# Editing an antibody against a helical Desulfovibrionaceae protein

The surface this antibody Fv covered was mostly helical, with hydrophobic side chains lying among charged ones and short loops alongside. It belonged to a Desulfovibrionaceae protein listed only as NA, possibly one domain of it.

Target sequence: MEISGQLEIGYQDDQGCFHKTFTMRLATLEDIEKAIEAAGIGASTARIRRYEWARTLTQLGSFKDEAITPEMLATLASTEFGILEDAQETLRGKLKAVSNASKNTEC

Starting antibody: VH: QVQLQESGPGLVKPSQTLSLTCSFSGFSLSDSDLEFGWIRQPSGKGLEWLAYIQAFGRKGYNPSLKSRLTISKDTSKNQVSLKITSVTAADTAVYFCARVWIFAFDYWGQGTLVTVSS VL: DIQMTQSTSSLSASVGDRVTITCRASQRIEFYLAWYQQKPGKAVKLLIYYAKLLHSGVPSRFSGSGSGTDYTLTISSLQQEDFATYFCQQLLIIPPTFGQGTKLEIK

Predicted complex (target, then binder):
Amino acid sequence: MEISGQLEIGYQDDQGCFHKTFTMRLATLEDIEKAIEAAGIGASTARIRRYEWARTLTQLGSFKDEAITPEMLATLASTEFGILEDAQETLRGKLKAVSNASKNTEC
Amino acid sequence: QVQLQESGPGLVKPSQTLSLTCSFSGFSLSDSDLEFGWIRQPSGKGLEWLAYIQAFGRKGYNPSLKSRLTISKDTSKNQVSLKITSVTAADTAVYFCARVWIFAFDYWGQGTLVTVSS
Amino acid sequence: DIQMTQSTSSLSASVGDRVTITCRASQRIEFYLAWYQQKPGKAVKLLIYYAKLLHSGVPSRFSGSGSGTDYTLTISSLQQEDFATYFCQQLLIIPPTFGQGTKLEIK
């Protein structure tokens, strides 16, 4: 399950090009655990989310999967944080709709 | 080390606006990474989430109360505030502020009792 | 809204007992669940987040389990300081909602 969206300013690469489009998948429990571990002891919620998004963003402009790093996301304008949060909330909302629709197929 | 303390009026008359303040020690709201919420508990009843304010000022409200709620952050005073308009006896509760951490509330204040009475 | 139900309002047990407290969501919440301890005269404490991850400083006798709609908090060997009210909370969908609480009384 994925959602696509667009950043306002985007990530500026070494060539000076801006990457605005993104695709995000839903985080698994392992993504959350790995993000907490990688973010470090005492890390803020915002920092942990950045590490989580580095795992759950499957596309940012021309960058894919593991090429999207927490360090890249650290360079985004602060207003982009809310756009990624909105995308994540919307994606969780889609999970609720799918879960309700498939209640008769639970194994 | 992180401490949250609610402050409120104790007693409010019906139809007035209830104003609550959460003060912090052990960190600064100017660091902008921090998120906070308000939760209330009527006597002998369950907890009800009211609002949060996220990093960079993004806000969320309980939909059943949204028209009556305003959450705000004052970085110069190191405070988060909640206002509830047009209060009734149903708004009598202990009010808590709490820090948001990873889809949970990890540090809570002790709570402040607000009674709505004519 | 997602309704959280704790069917047992009060539970009595002895020091050393294994205690389980249950929580049911009105729809699937996919591990987006936390457990809290509320003691008279003390601040509320987070015990478990993401259904099964132990919050820092929480004794290892506390554990969380469950999936889908049904979740459980377990205290493996009850201690005298564990007398408290325990409640669950979901944060899959805004508004976050709480169970009514289970009061654990020491015999």
């Amino acid at each position: 399950m994925e959602i696509s969206g667009q950043l306002e300013i985007g990530y500026q690469d070494d060539q000076g090009c801006f990457h605005k489009t993104f695709t995000m998948r839903l985080a698994t429990l392992e993504d959350i655990e790995k993000a907490i571990e990688a973010a470090g002891i005492g890390a803020s919620t915002a920092r942990i989310r950045r590490y989580e998004w580095a795992r759950t963003l499957t596309q940012l402009g021309s960058f894919k999967d593991e090429a999207i790093t927490p360090e890249m996301l650290a360079t985004l304008a602060s207003t982009e944080f809310g756009i990624l949060e909105d995308a994540q909330e919307t994606l969780r909302g889609k999970l609720k709709a799918v879960s309700n629709a498939s209640k008769n197929t639970e194994c | 080390q992180v401490q949250l303390q609610e402050s409120g009026p104790g007693l409010v008359k019906p139809s007035q606006t209830l104003s609550l303040t959460c003060s912090f020690s052990g960190f600064s709201l100017s660091d902008s990474d921090l998120e906070f919420g308000w939760i209330r508990q009527p006597s002998g009843k369950g907890l009800e989430w009211l609002a949060y304010i996220q990093a960079f000022g993004r806000k969320g409200y309980n939909p059943s109360l949204k028209s009556r709620l305003t959450i705000s952050k004052d970085t110069s005073k190191n405070q988060v505030s909640l206002k509830i308009t047009s209060v009734t006896a149903a708004d009598t509760a202990v009010y808590f502020c709490a820090r948001v951490w990873i889809f949970a509330f990890d540090y809570w204040g002790q709570g402040t009792l607000v009674t709505v009475s004519s | 809204d997602i309704q959280m139900t704790q069917s047992t309002s009060s539970l009595s047990a002895s020091v050393g007992d294994r205690v389980t407290i249950t929580c049911r969501a009105s729809q699937r919440i996919e591990f987006y669940l936390a457990w809290y301890q509320q003691k008279p005269g003390k601040a509320v404490k987070l015990l478990i987040y993401y259904a099964k991850l132990l919050h820092s400083g929480v004794p290892s006798r506390f554990s969380g389990s469950g999936s889908g709609t049904d979740y459980t908090l377990t205290i493996s060997s009850l201690q005298q300081e564990d007398f408290a009210t325990y409640f669950c909370q979901q944060l899959l969908i805004i508004p976050p909602t709480f169970g009514q609480g289970t009061k654990l009384e020491i015999k």

Nothing was measured at the bench; all structures and effects on binding were model predictions. Numbering ran sequentially along each chain, and "the baseline" means the best design at that point.

## Heavy-chain CDR-H2 and the helix around target F81

The first design was heavy-chain F56L/R58E. F56 had rested against target S78 and F81, while R58 formed salt bridges with target D86 and E89. The predicted interface was worse than the baseline's. No reliable pose emerged, though placing glutamate beside acidic residues plausibly added repulsion.

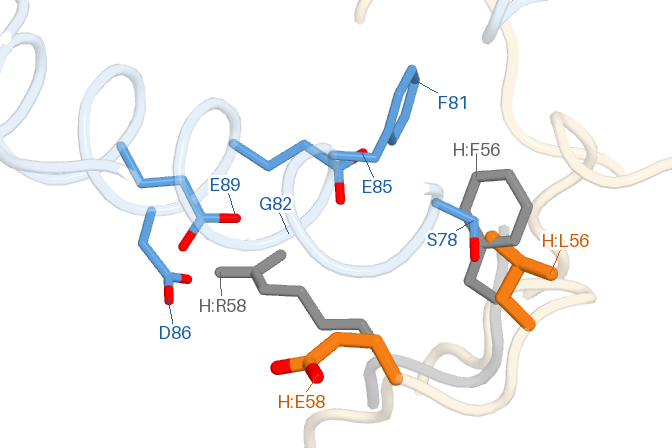
Heavy-chain F56L/R58E laid onto the earlier pose, with old side chains gray, new ones orange, and target residues including S78, F81, D86 and E89 blue. The close-ups each come from a single predicted structure, whose polar contacts are dashed; a bond that most other predictions lack is treated as absent in the text.

Heavy-chain R58N/W101H changed the same arginine and the CDR-H3 tryptophan that lay against target I48. This variant was predicted to bind more weakly than the baseline. Its placement was uncertain, and losing either the charge or the large ring could have been responsible.

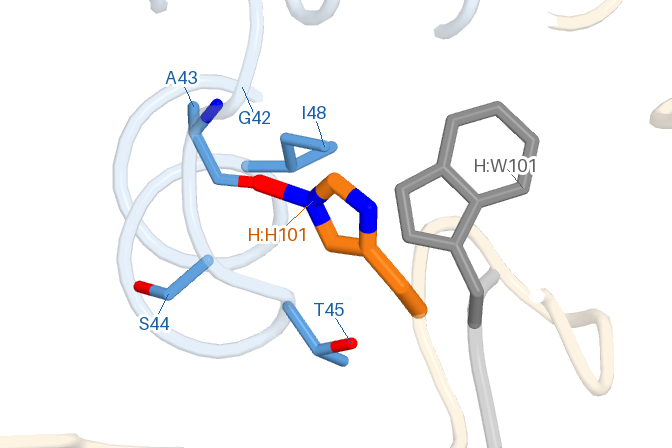
Heavy-chain W101H beside target A43, S44, T45 and I48.

Heavy-chain Q54A/F56H replaced a glutamine that grazed target R49 and E85, plus the ring on target S78 and F81. Predicted binding dropped. Without a dependable structure, the contacts could not explain why.

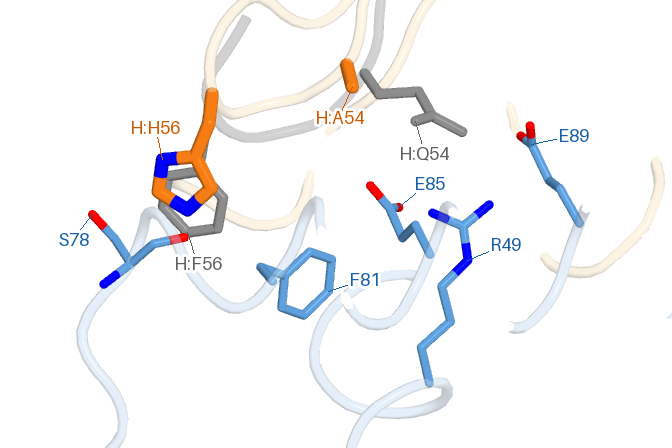
Heavy-chain Q54A/F56H laid onto the earlier pose, near target R49, S78, F81 and E85.

Heavy-chain F56N changed only the residue facing target S78 and F81. The modelled interface came out worse. The pose was unresolved, but a small polar amide was probably a poor substitute for a phenyl ring. The starting antibody remained the baseline.

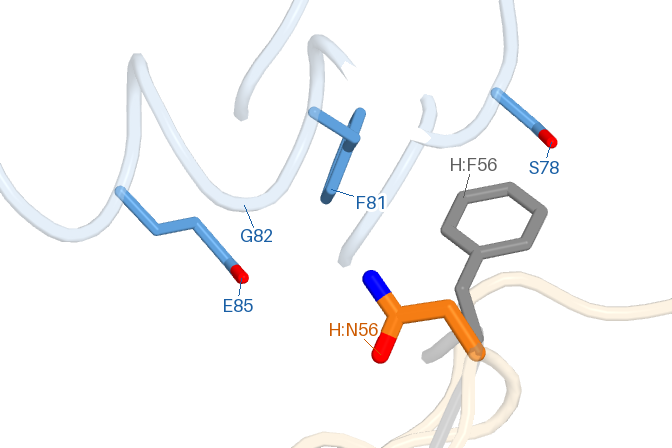
Heavy-chain F56N laid onto the earlier pose, near target S78, F81, G82 and E85.

## The CDR3 loops and their flanking contacts

Heavy-chain F103L came with light-chain I94K. F103 had leaned on target R92, and I94 only brushed target E89. The variant was predicted to bind more tightly, and both edits entered the baseline. K94 formed a salt bridge with target E89, whereas L103 just skimmed target R49 and R92. Light-chain F31 and I93 also gained packing on target L29 and R92, respectively. The charge pair offered a plausible explanation, although neither edit was tried alone.

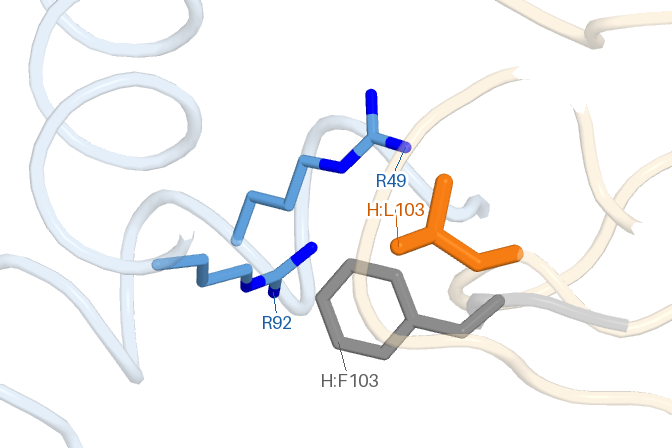
Heavy-chain F103L beside target R49 and R92.

Heavy-chain F56Y with light-chain Y50R altered the rings on target S78 and F81 and on target I32, respectively. Predicted binding fell sharply, and no trustworthy pose was found. Either an added hydroxyl near target F81 or a charge beside the nonpolar I32 might have disrupted packing.

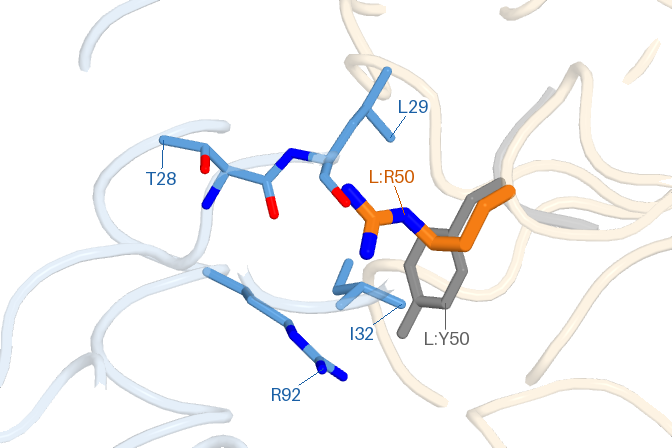
Light-chain Y50R laid onto the earlier pose, near target T28, L29, I32 and R92.

Heavy-chain R58L replaced an arginine that now paired with target E85 and D86, packed against target G82 and hydrogen-bonded to its backbone. The computed interface was far worse than the baseline's. The model could not settle on a pose, but leucine can supply neither salt bridges nor side-chain hydrogen bonds, which likely explained the loss.

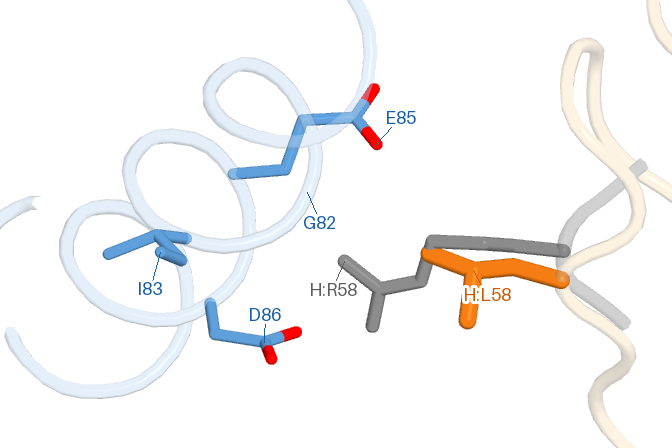
Heavy-chain R58L beside target G82, E85 and D86.

Heavy-chain L103F with light-chain Y50F restored the ring at a position skimming target R49 and R92, and removed the hydroxyl from the ring on target I32. The variant and baseline were predicted to bind about equally, so neither edit was kept. F103 made only glancing contacts, while F50 covered target L29 and I32. This hinted that neither the leucine nor the hydroxyl was essential.

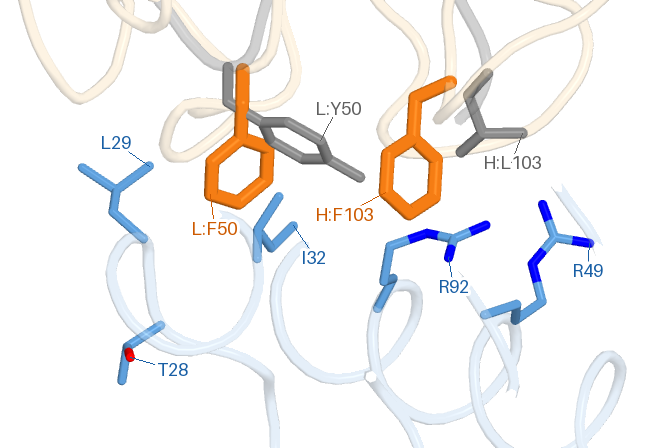
Light-chain Y50F and heavy-chain L103F among target L29, I32, R49 and R92.

## The light chain between target L29 and K96

Light-chain Y50K/I93Y changed residues resting on target I32 and R92, respectively. Expected binding dropped steeply. With no reliable structure, the cause stayed open: a charge again faced target I32, but the tyrosine might also have crowded CDR-L3.

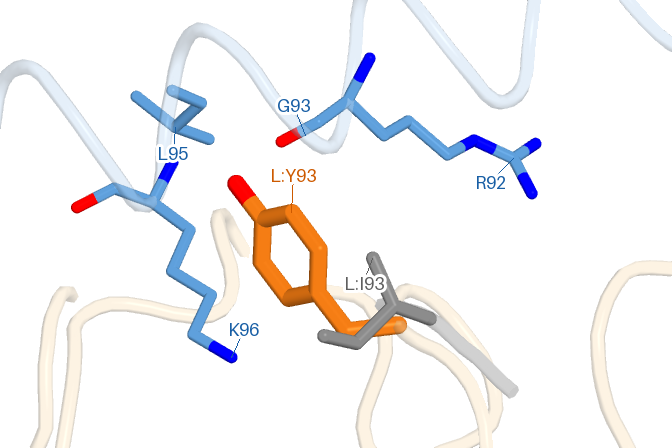
Light-chain I93Y laid onto the earlier pose, near target R92, G93, L95 and K96.

Light-chain Q27V/L92E replaced a glutamine against target K96 and a leucine against target R92 and L95. The predicted interface roughly matched the baseline, which was retained. V27 still met K96, and E92 packed on target R92 with a backbone hydrogen bond. Contacts elsewhere were both gained and lost, perhaps cancelling out.

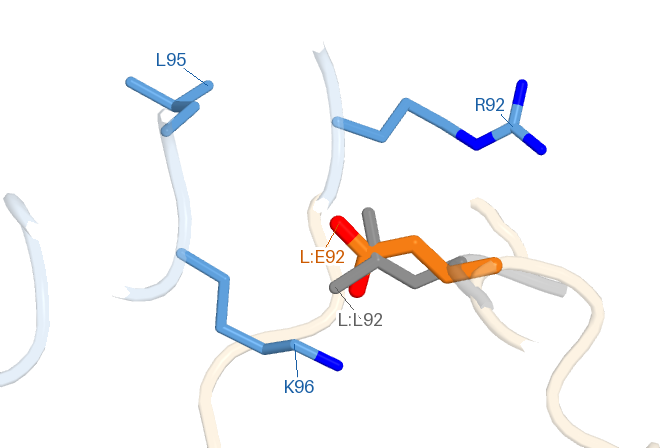
Light-chain L92E beside target R92, L95 and K96.

Light-chain L92F put a ring in place of that leucine on target R92 and L95. The variant was predicted to bind about as well as the baseline and was not adopted. F92 packed on target R92 and made a backbone hydrogen bond to it but gave up L95, possibly an even trade.

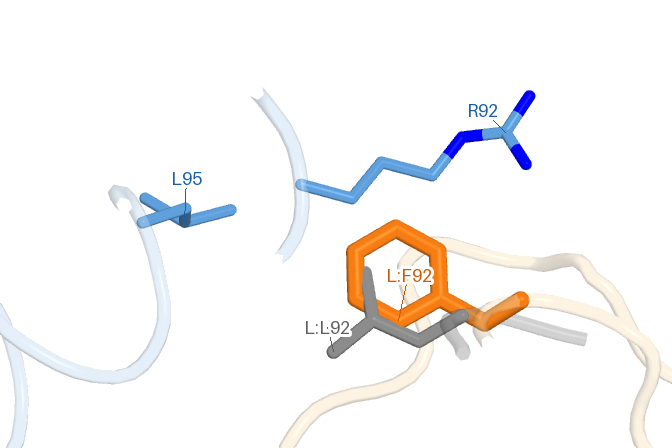
Light-chain L92F beside target R92 and L95.

Light-chain L53F/K94L changed the leucine on target E33 and the lysine paired with target E89. Modelled binding declined. F53 reached target L29 as well as E33, but L94 held no lasting contact. The extra packing apparently could not repay the lost salt bridge, though the edits were not separated.

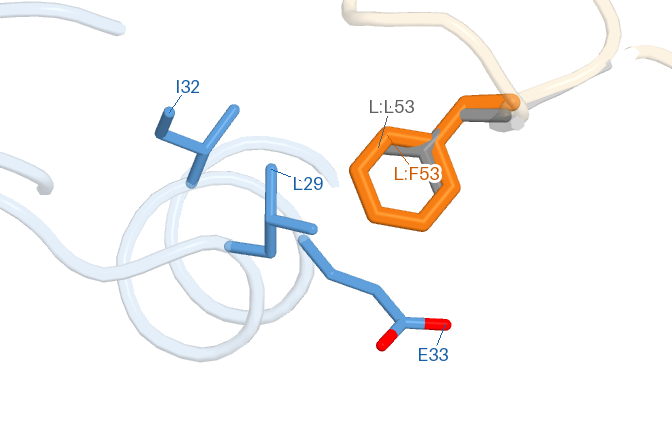
Light-chain L53F beside target L29, I32 and E33.

## CDR-H2 and the light-chain rim

Heavy-chain F56H, this time alone, replaced the ring against target S78 and F81. The computed interface was worse than the baseline's. Histidine made no stable target contact, and light-chain F31 lost its packing on target L29. A smaller, more polar ring seemed insufficient for this patch.

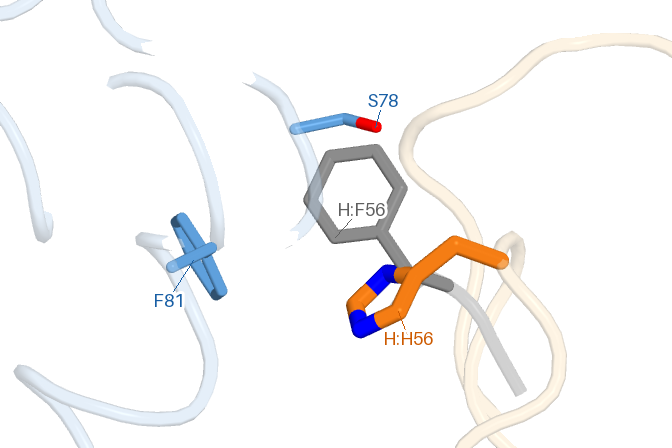
Heavy-chain F56H beside target S78 and F81.

Heavy-chain F56L with light-chain K52N changed that same ring and a lysine lying against target L29. The variant was predicted to bind far more weakly. It could not be placed reliably; leucine may have lacked the flat surface that suited target F81, but K52N could also have contributed.

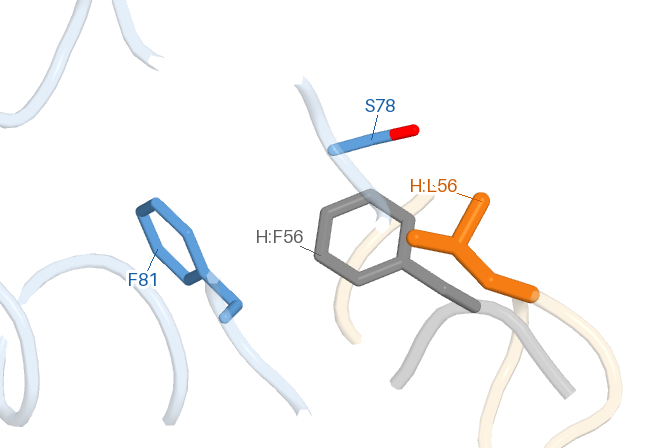
Heavy-chain F56L beside target S78 and F81.

Heavy-chain R58N with light-chain R28H replaced the arginine on target G82, E85 and D86 and the one against target S99. Predicted binding fell. H28 kept its packing and added a hydrogen bond to S99, while N58 scarcely reached G82. The missing salt bridges probably outweighed that new bond.

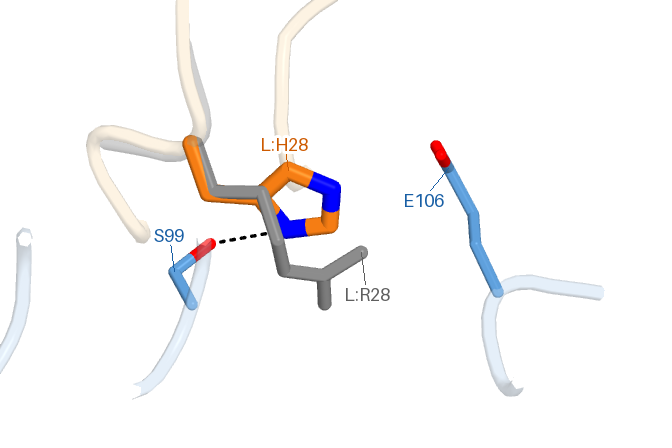
Light-chain R28H beside target S99 and E106.

## CDR-H3 near target I48 and CDR-L3 near target R92

Heavy-chain I102Q with light-chain I93L changed isoleucines packed against target I48 and R92, respectively. The predicted interface was better, and both edits joined the baseline. Q102 only grazed target I32, I36 and I48, while L93 settled against target K96. Elsewhere, heavy-chain D33 gained a hydrogen bond to the target A46 backbone, and heavy-chain V100 lost one to target T45. The contacts suggested a broader readjustment but gave no clear cause.

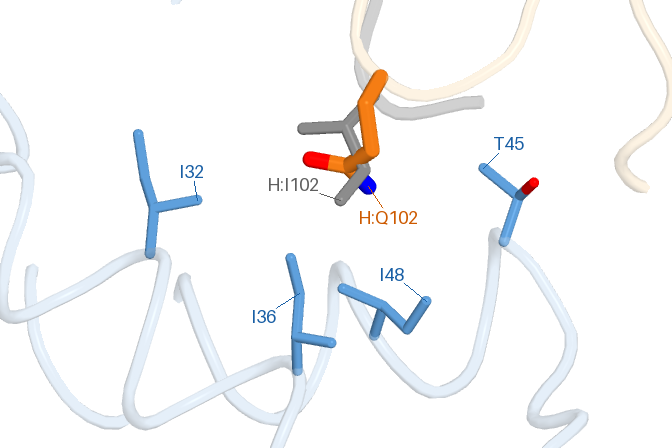
Heavy-chain I102Q among target I32, I36, T45 and I48.

Light-chain L92F was then made on this baseline, where the leucine still touched target R92 and L95. The variant was predicted to bind more tightly and was carried forward. F92 again made the backbone hydrogen bond to target R92, but now kept packing on both R92 and L95. The changed surroundings, including neighbouring light-chain L93, may have let a previously neutral ring fit better.

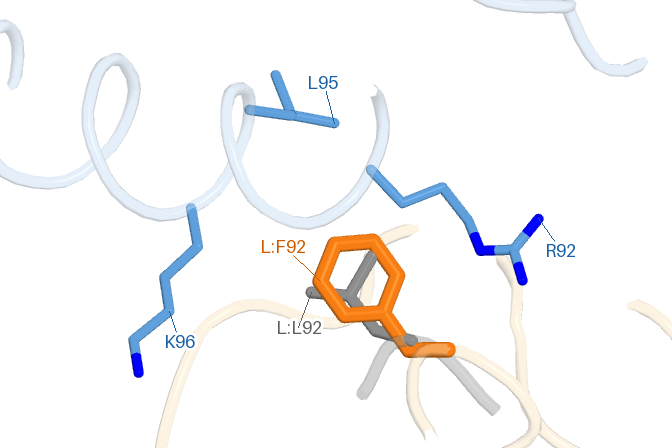
Light-chain L92F beside target R92, L95 and K96.

Heavy-chain Q102L/A104V replaced a glutamine by then packed against target I36 and I48, and an alanine with no persistent target contact. Predicted binding rose, and both edits were kept. L102 contacted target I36, T45 and I48, with a backbone hydrogen bond to T45. Heavy-chain E35 also hydrogen-bonded to T45 and no longer sat close to the like-charged target E85. Leucine plausibly suited the hydrophobic patch, although V104, still off the target, might have helped shape the loop.

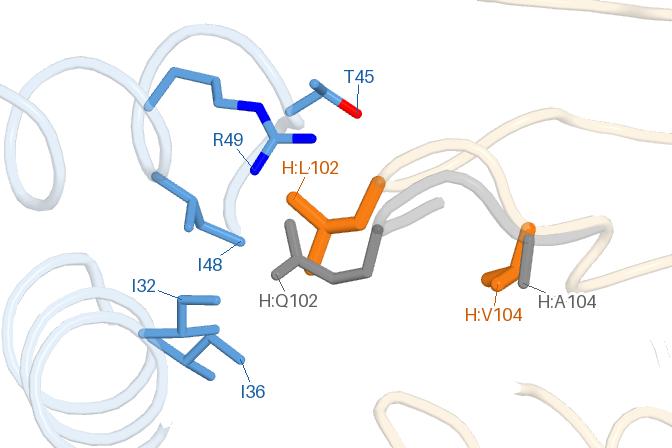
Heavy-chain Q102L/A104V near target I32, I36, T45, I48 and R49.

## The interface as a whole

That design was the best overall, with predicted binding far better than the start's. It carried heavy-chain I102L/F103L/A104V and light-chain L92F/I93L/I94K.

Final antibody: VH: QVQLQESGPGLVKPSQTLSLTCSFSGFSLSDSDLEFGWIRQPSGKGLEWLAYIQAFGRKGYNPSLKSRLTISKDTSKNQVSLKITSVTAADTAVYFCARVWLLVFDYWGQGTLVTVSS VL: DIQMTQSTSSLSASVGDRVTITCRASQRIEFYLAWYQQKPGKAVKLLIYYAKLLHSGVPSRFSGSGSGTDYTLTISSLQQEDFATYFCQQLFLKPPTFGQGTKLEIK

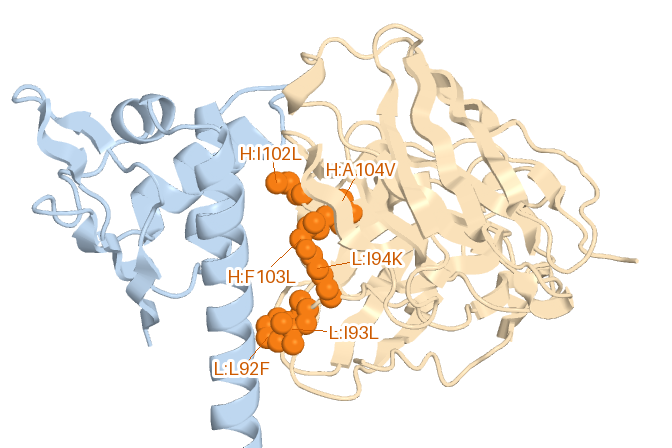
The final complex, with the target pale blue, the binder pale orange and side chains differing from the start as orange spheres.

On the heavy chain, the predictions most clearly favored phenylalanine at 56 against target S78 and F81, and arginine at 58 against target E85 and D86. Single edits supported both. Paired edits pointed to W101 and L102 around target I48, though 102 also accommodated glutamine.

On the light chain, they favored an aromatic ring at 50 over target L29 and I32, and lysine at 94 beside target E89, both on paired evidence. In the final model, that lysine met E89 through packing and a backbone hydrogen bond, so its value may have gone beyond charge. Phenylalanine at 92, against target R92, helped only after other positions had changed.

The predictions argued against smaller or more polar residues at heavy-chain 56 and against removing the positive charge at heavy-chain 58. More tentatively, they disfavored a positive charge at light-chain 50 and a purely aliphatic side chain at light-chain 94.